A glutamate on a surface helix of 7-carboxy-7-deazaguanine synthase, from Bacillota, is the most distinctive residue of this site, with much of one binder helix gathered around it. The binder is a 68-residue minibinder. All structures and changes in binding described here come from computation, and none has been checked by measurement.

The target sequence, which may be one domain of the enzyme: MPCQIAEIFSSVQGEGLLVGCRQIFIRLQGCNINCSFCDTPVNESGFCKIEQNPGQKDFRQLPNPLSAEEVAAAVHSYDLSIHHSISLTGGEPLLWTSFIKELIPFIKGTRHGIYLETNGTLPEALSEVIEFIDIIGMDIKLPSISGLTPFWEEHRCFLKVAKKKQVFVKVVVGEDTTKEEIEQAAGLISDYGKSLTMIIQPVSPTAGGIKSVSPGRALYLQQLALKILANVLIIPQTHKIMGQL

The starting design: MSELERIEEEMLAAAASEEQRREAREFIRLAREKGVEEISPKLLGAMYKVFGGDIQRFAEILRRLRRQ

This is the structural model for those sequences.
């Protein structure tokens, strides 16, 4: 079954534990939630954008939706052997489990396989595809910054499945993120292993008025999590600093 | 003529060099023996180039091979 694909490109991962790694990004379109801090582009023109030369923004276009074969062909315009992994990202890639199963056999050949970037709210969908995934970066969506109804139980079920693979948990925080939220996220992670890594990602400022997290606030939130978990890192969106996609 | 033989003819007709023709023959041999999913990334990239970087044309080749 074909899928709406927003873009395909080769660049440096700017978020989470794999920051700095070279990846081929496949951005699947569509999401099951609507976070207030989401910076994923909306309104696809009916075309997938494919960068020809990494970093040059020389996009060519293919009509959406794309078949798995079309996505695979586009991926092979890049040299897979120099890439750490392929990033399945989006919106929410797990809306498209049948498409993922069709695609992955054609896109083997990166150094560490397939990286799934996910909002961590669809544990049953993860179970359908986890055999094809090598590394999982899942979110825990904190209510104060996301503006959404809490997903604590969904995240818990998701992590229970995801820990079968290499997994880390990314938590976006803002200035008003509460002690209780961070402790609840860290506790949820700790129930499956105190050595699992939490990445605290300070929200990036937006034109819509979301402000930076102060250094003192970021360290305070990290300290609260470190009292529960062994591995807590603060990693901002580094691609925005470099001007990378 | 089999579908694999037709695909080979298409790839050889598109190839611009002896190296590309050799790669096209190796591609078809491996697709026949092991299936398209087992072909190395380097060879898949070479075949993308044989078709002049035409994503949709190469995607059609992959689709036809997958149905074998």
């Amino acid at each position: 079954m074909p899928c709406q694909i927003a873009e395909i490109f080769s660049s440096v991962q700017g978020e989470g534990l794999l920051v700095g790694c070279r990846q081929i990004f496949i951005r699947l379109q569509g999401c099951n939630i609507n976070c207030s801090f989401c910076d994923t582009p909306v309104n696809e023109s009916g075309f997938c954008k494919i960068e020809q030369n990494p970093g040059q923004k020389d996009f060519r276009q293919l009509p959406n939706p794309l078949s798995a074969e079309e996505v695979a062909a586009a991926v092979h315009s890049y040299d897979l052997s120099i890439h750490h992994s392929i990033s399945l990202t989006g919106g929410e890639p797990l809306l498209w489990t049948s498409f993922i199963k069709e695609l992955i056999p054609f896109i083997k050949g990166t150094r560490h396989g397939i990286y799934l970037e996910t909002n961590g709210t669809l544990p049953e969908a993860l179970s359908e595809v986890i055999e094809f995934i090598d590394i999982i970066g899942m979110d825990i969506k904190l209510p104060s910054i996301s503006g959404l109804t809490p997903f604590w139980e969904e995240h818990r079920c998701f992590l229970k499945v995801a820990k079968k693979k290499q997994v880390f948990v990314k938590v976006v925080v803002g200035e008003d993120t509460t002690k209780e939220e961070i402790e609840q996220a860290a506790g949820l992670i700790s129930d499956y292993g105190k050595s699992l890594t939490m990445i605290i990602q300070p929200v990036s400022p937006t034109a819509g008025g979301i402000k930076s997290v102060s250094p003192g606030r970021a360290l305070y939130l990290q300290q609260l999590a470190l009292k529960i978990l062994a591995n807590v890192l603060i990693i901002p969106q580094t691609h925005k600093i470099m001007g990378q996609l | 003529m089999s579908e694999l033989e037709r695909i080979e003819e298409e790839m050889l007709a598109a190839a611009a060099s002896e190296e590309q023709r050799r790669e096209a023959r190796e591609f078809i041999r491996l697709a026949r023996e092991k299936g398209v999913e087992e072909i190395s990334p380097k060879l898949l990239g070479a075949m993308y180039k044989v078709f002049g970087g035409d994503i949709q044309r190469f995607a059609e080749i992959l689709r036809r091979l997958r149905r074998q």

That glutamate is target E69. In the starting design, binder A59, L62 and R63 rest against it from helix 4, and R66 forms a salt bridge with it. Binder I55, Q56 and F58 cover the neighboring surface. Helix 3 lies by target H76, S77 and L80, and the loop before it meets target P105 and F106. Each variant is made from the template, meaning the best design so far, and is compared with it.

The first variant changes A to V at position 59, in helix 4, where the alanine sits against target E69 and E70. On a quick pass, the mutation seems to hurt predicted binding badly. The model cannot place the variant on the target with confidence, so there are no new contacts to read. Valine is wider than alanine and less comfortable in a helix, and it probably crowds a spot where the two chains run close together. The template keeps A59.

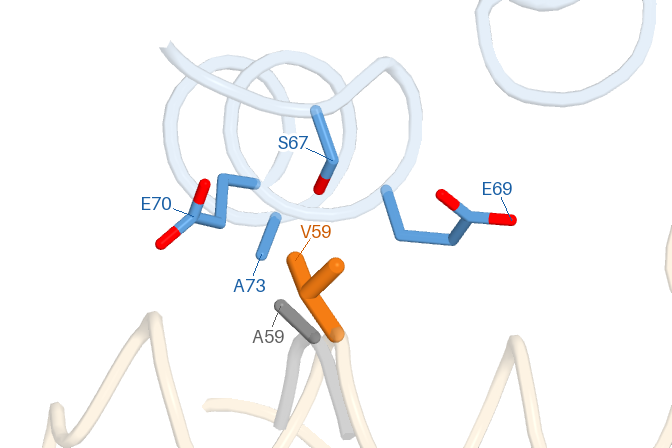
A to V at binder position 59, laid onto the template's pose near target S67, E69, E70 and A73, with the old side chain gray, the new one orange and the target's residues blue. These views use one predicted model apiece and draw its polar contacts as dashes; the text counts only contacts that most of the models share.

Next comes I to L at position 7, in helix 1, where the isoleucine makes no steady contact with the target. The takeaway is that predicted binding deteriorates. The leucine makes no steady contact either, so the interface does not explain the result, though the altered shape might affect packing within the binder. I7 stays.

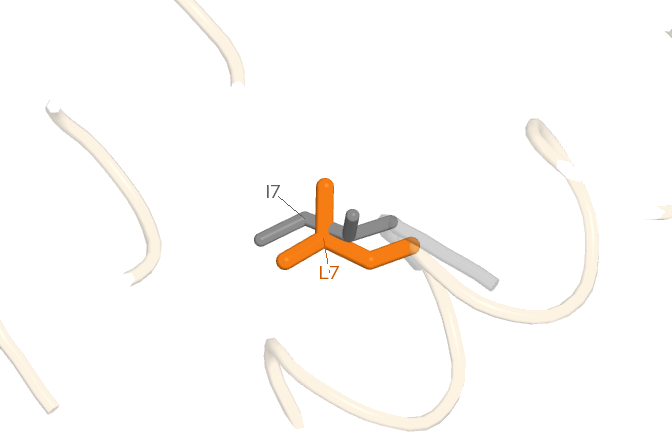
I to L at binder position 7, with no target residue close enough to be drawn.

Another variant pairs Q to S at position 56 with A to V at position 59. Binder Q56, in helix 4, lies against target L62 and hydrogen bonds to E70, while A59 touches E69 and E70. The pair is predicted to destabilize the complex severely, and no reliable pose emerges. Serine may be too short to reach E70, but the valine is already very damaging alone, so the serine's share is unknown. Neither mutation is kept.

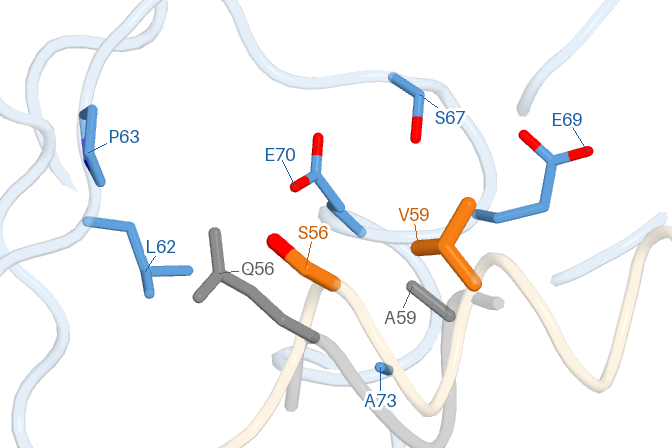
Q to S at binder position 56 and A to V at position 59, near target L62, P63, S67, E69, E70 and A73.

The following variant changes only Q to V at position 56, replacing the side chain that meets target L62 and E70. After this mutation, the predicted affinity is much lower, and the binder's placement is uncertain. Valine offers a greasy surface to target L62 but has no side-chain donor for E70. The likely lesson is that this position needs glutamine's reach and polar tip, although valine's poor fit to a helix may also count. Q56 remains.

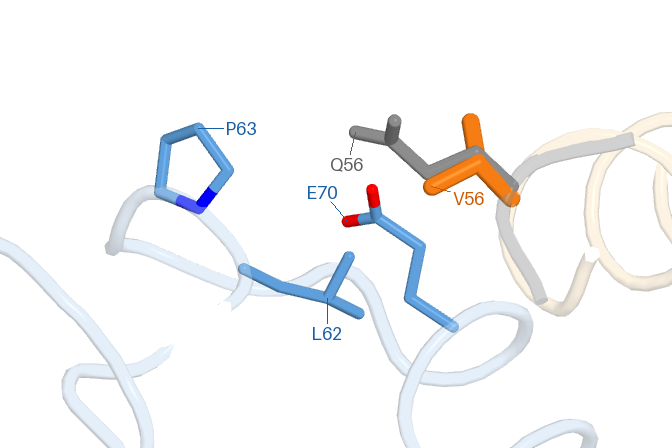
Q to V at binder position 56, laid onto the template's pose near target L62, P63 and E70.

Y to R at position 48 is then combined with A to L at position 59. Binder Y48, in helix 3, hydrogen bonds to target R60 and leans on S77, and A59 sits against E69 and E70. The combination seems to hurt modelled binding greatly, leaving no trustworthy pose. The arginine would bring a positive charge close to target R60, and the leucine would add bulk where even valine fares poorly. Either could be responsible, and both are dropped.

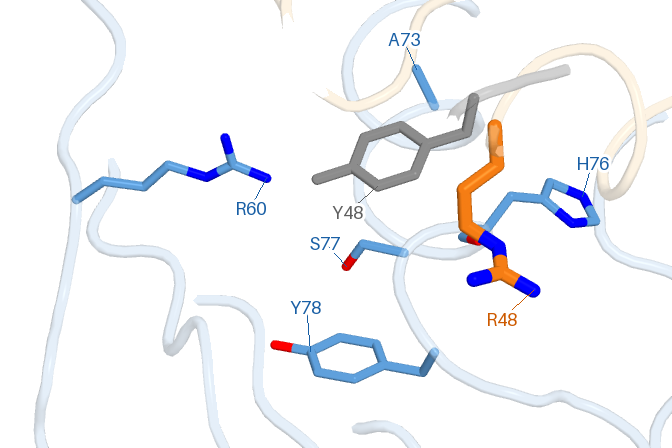
Y to R at binder position 48, laid onto the template's pose near target R60, A73, H76, S77 and Y78.

The next mutation is R to H at position 63, in helix 4, where the arginine lies along target E69. Here the takeaway is a steep deterioration in predicted binding, with no dependable pose. Histidine is shorter and mostly uncharged at neutral pH, so it presumably complements the acidic surface less well than arginine does. The template keeps R63.

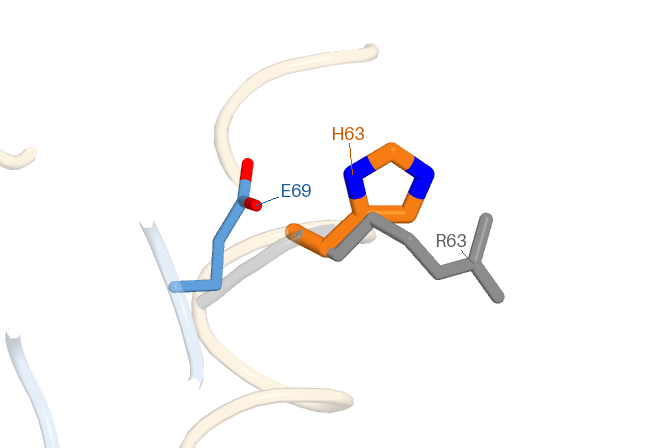
R to H at binder position 63, laid onto the template's pose beside target E69.

L to E at position 62 replaces another helix 4 side chain that touches target E69. The computed outcome is a strongly destabilized complex, for which the model settles on no pose. The mutation trades a hydrophobic side chain for a negative charge beside a target carboxylate, so repulsion and lost packing are both plausible causes. Binder L62 stays.

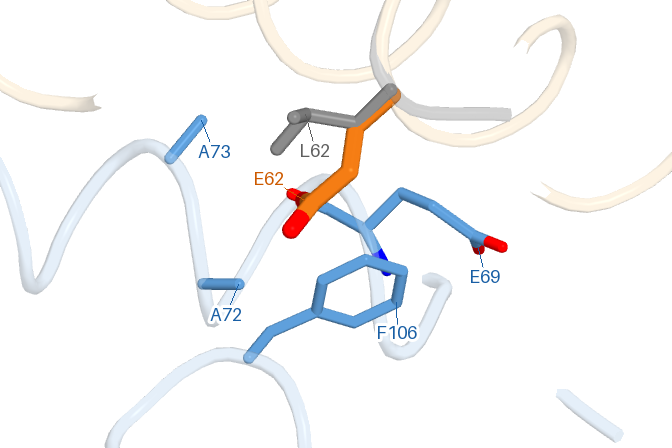
L to E at binder position 62, laid onto the template's pose near target E69, A72, A73 and F106.

Also in helix 4 is E to R at position 60, where the glutamate has no steady contact with the target. After this mutation, the predicted affinity is higher. The arginine has no steady contact either, so direct interactions do not account for the gain. Reversing the charge may make the helix more attractive to target E69 and E70 at a distance, or it may help the binder's own fold. This variant becomes the template.

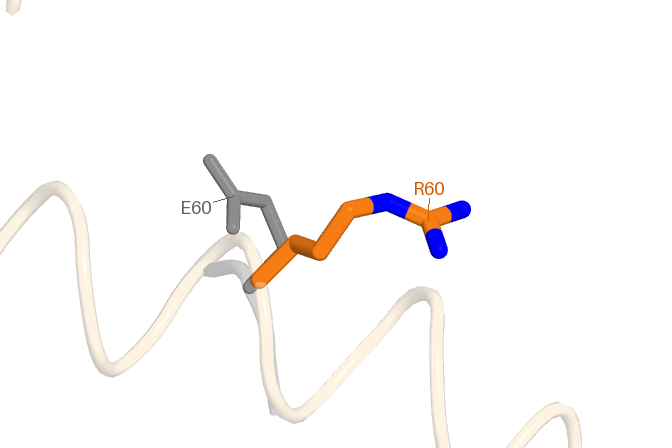
E to R at binder position 60, with no target residue near enough to be shown.

On this template, Q to S at position 56 is paired with R to I at position 63. Binder Q56 still meets target L62 and hydrogen bonds to E70, and R63 now hydrogen bonds to S67 as well as touching E69. The pair seems to hurt predicted binding severely, and the binder cannot be placed reliably. Serine lacks glutamine's reach, and isoleucine has neither a charge nor a side-chain donor. Both losses fit the earlier results at these positions, but their effects cannot be separated here. The template is unchanged.

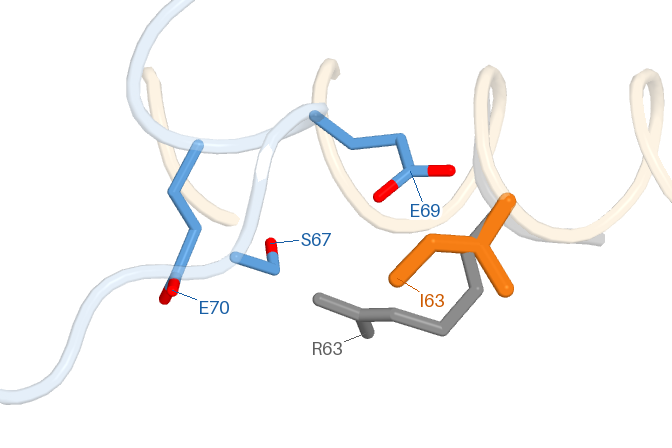
R to I at binder position 63, near target S67, E69 and E70.

The next variant makes R to Q at position 66, near the end of helix 4. This arginine forms the salt bridge with target E69, hydrogen bonds to the backbone of E102 and rests on F106. The takeaway is that modelled binding deteriorates sharply, with no credible pose. Glutamine can donate hydrogen bonds, but it is neutral and shorter, and it probably cannot link these two target helices as arginine does. R66 is retained.

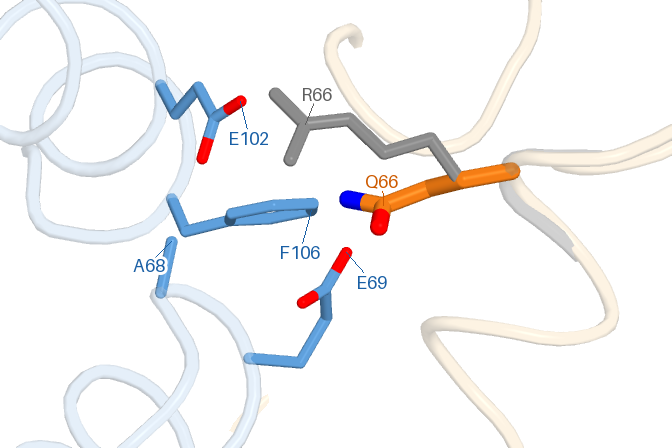
R to Q at binder position 66, laid onto the template's pose near target A68, E69, E102 and F106.

K to Q at position 34 alters a helix 2 residue with no steady target contact. The mutation is predicted to destabilize the complex greatly. The glutamine does not engage the target either, but contacts shift elsewhere: binder V36 leaves target F106, E37 leaves P105 and F106, and binder I39, L44 and L62 meet F106 instead. This suggests that the loop after helix 2 sits differently, though the contacts do not show why. K34 stays.

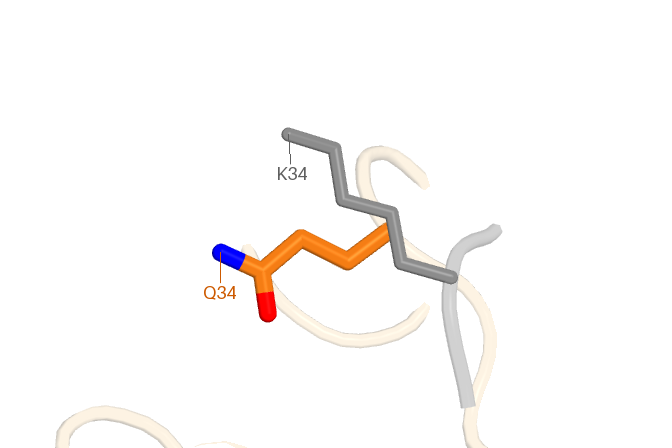
K to Q at binder position 34, with the old binder laid onto the new pose and no target residue close enough to be drawn.

Another variant combines P to S at position 41 with I to E at position 55. Binder P41, in helix 3, touches target K108 and G109, while I55, in helix 4, nestles among target R60, L62 and A74. After these mutations, the predicted affinity is far lower and the pose is unresolved. Glutamate could in principle pair with target R60, but it would also put a charge on a largely nonpolar patch near E70. Serine gives up proline's rigidity and packing surface. The loss cannot be assigned to either one, and neither is kept.

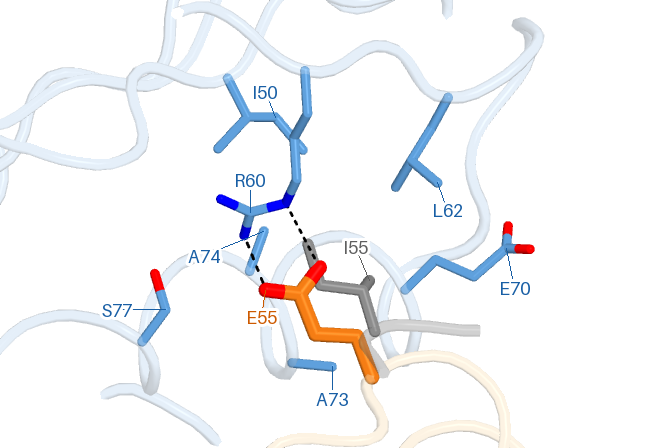
I to E at binder position 55, near target I50, R60, L62, E70, A73, A74 and S77.

G to K at position 45 follows, in helix 3, where the glycine only grazes target H76. This one seems to help predicted binding. The lysine lies against target Y78, while binder P41 gains contact with L80 and loses G109, and Y48 loses a contact it has with H76 in the template. A long side chain probably reaches surface that glycine leaves uncovered, and lysine also favors a helix more than glycine does. The variant becomes the template.

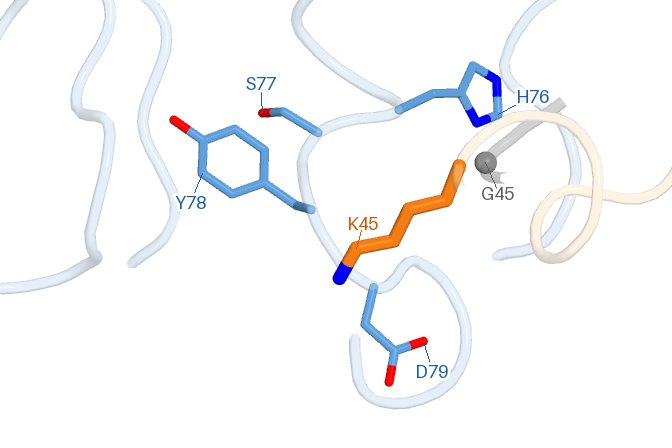
G to K at binder position 45, near target H76, S77, Y78 and D79.

Y to A at position 48 then removes the ring that leans on target S77 and the hydroxyl that bonds to target R60. The takeaway is a large deterioration in predicted binding. The alanine touches only H76. Binder V36 and E37 lose their hold on the target's P105 and F106 patch, while I39 moves onto F106 and P41 onto K108 and G109. The tyrosine apparently helps set the binder's position, since removing it disturbs contacts well beyond its own. Y48 stays.

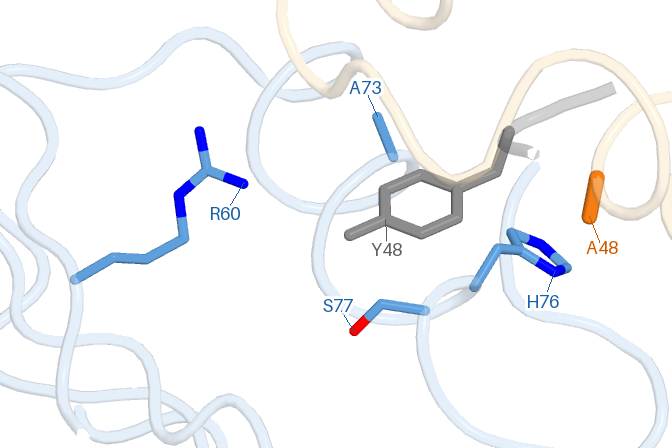
Y to A at binder position 48, near target R60, A73, H76 and S77.

The next variant makes L to M at position 44 and K to R at position 45. In the template, these helix 3 residues touch target H76 and Y78, respectively. Together the mutations are predicted to stabilize the complex. The methionine stays against H76, and the arginine keeps Y78 while adding contact with D79 and a hydrogen bond to the backbone of S77. Arginine's broad, donor-rich tip suits a backbone carbonyl with an aspartate nearby, but without a variant separating the mutations, the credit belongs to the pair. Both enter the template.

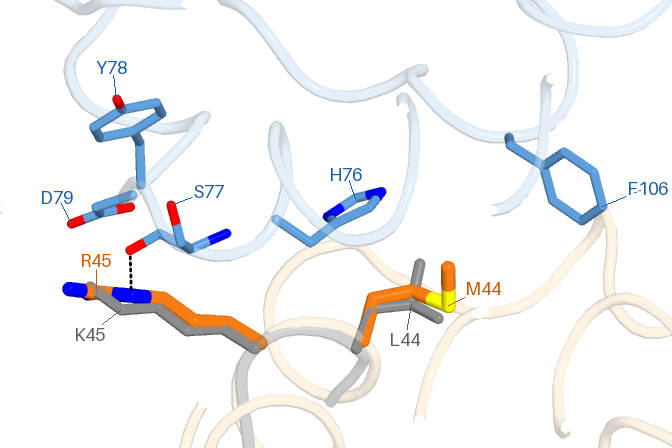
L to M at binder position 44 and K to R at position 45, near target H76, S77, Y78, D79 and F106.

Y to K at position 48 again replaces the tyrosine that contacts target R60 and S77. After this mutation, the predicted affinity is much lower. The lysine still touches S77, but the hydrogen bond to target R60 is gone, as is the one from binder R45 to the S77 backbone. Repulsion from target R60 may contribute, but alanine also fares badly here, so the missing ring and hydroxyl are the likelier common cause. The template keeps Y48.

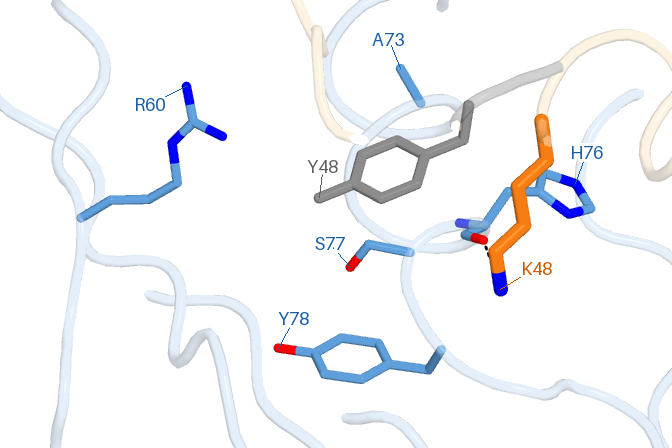
Y to K at binder position 48, near target R60, A73, H76, S77 and Y78.

The best design overall is the template carrying L to M at position 44, G to R at position 45 (by way of K) and E to R at position 60. It is predicted to bind far better than the starting design, and its modelled interface is confident.

Its sequence: MSELERIEEEMLAAAASEEQRREAREFIRLAREKGVEEISPKLMRAMYKVFGGDIQRFARILRRLRRQ

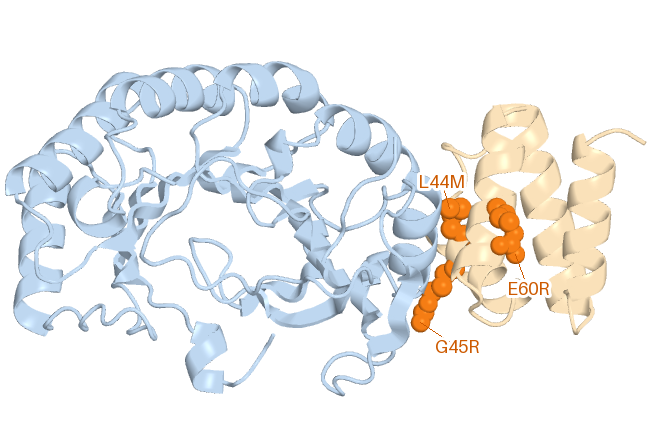
The whole final complex, with the target pale blue, the binder pale orange and the side chains that differ from the start shown as orange spheres.

For this target, the predictions favor a helix 4 that meets the acidic patch at E69 and E70 with long, charged or polar side chains. Binder R66 links target E69 to E102 and F106, R63 reaches S67 and E69, and Q56 hydrogen bonds to E70. Between them, the predictions prefer a small alanine at position 59 and a hydrophobic leucine at 62, with arginine over glutamate at 60 despite its lack of steady contact. Binder I55 and F58 cover the nonpolar surface around target L62, A73 and A74, though neither is tested alone.

In helix 3, the predictions favor tyrosine at position 48 for target R60 and S77, and a long basic side chain at 45 reaching toward Y78 and D79, best as arginine paired with methionine at 44. In the final model, binder V36 and E37 hold target P105 and F106, and E38 forms a salt bridge with K108. The changes to avoid, by these predictions, are added bulk at binder position 59, an acid at 62, shorter neutral side chains at 56, 63 or 66, and loss of the tyrosine at 48. Binder I7 and K34 are also best kept, since even mild mutations there lower predicted binding without any steady target contact of their own.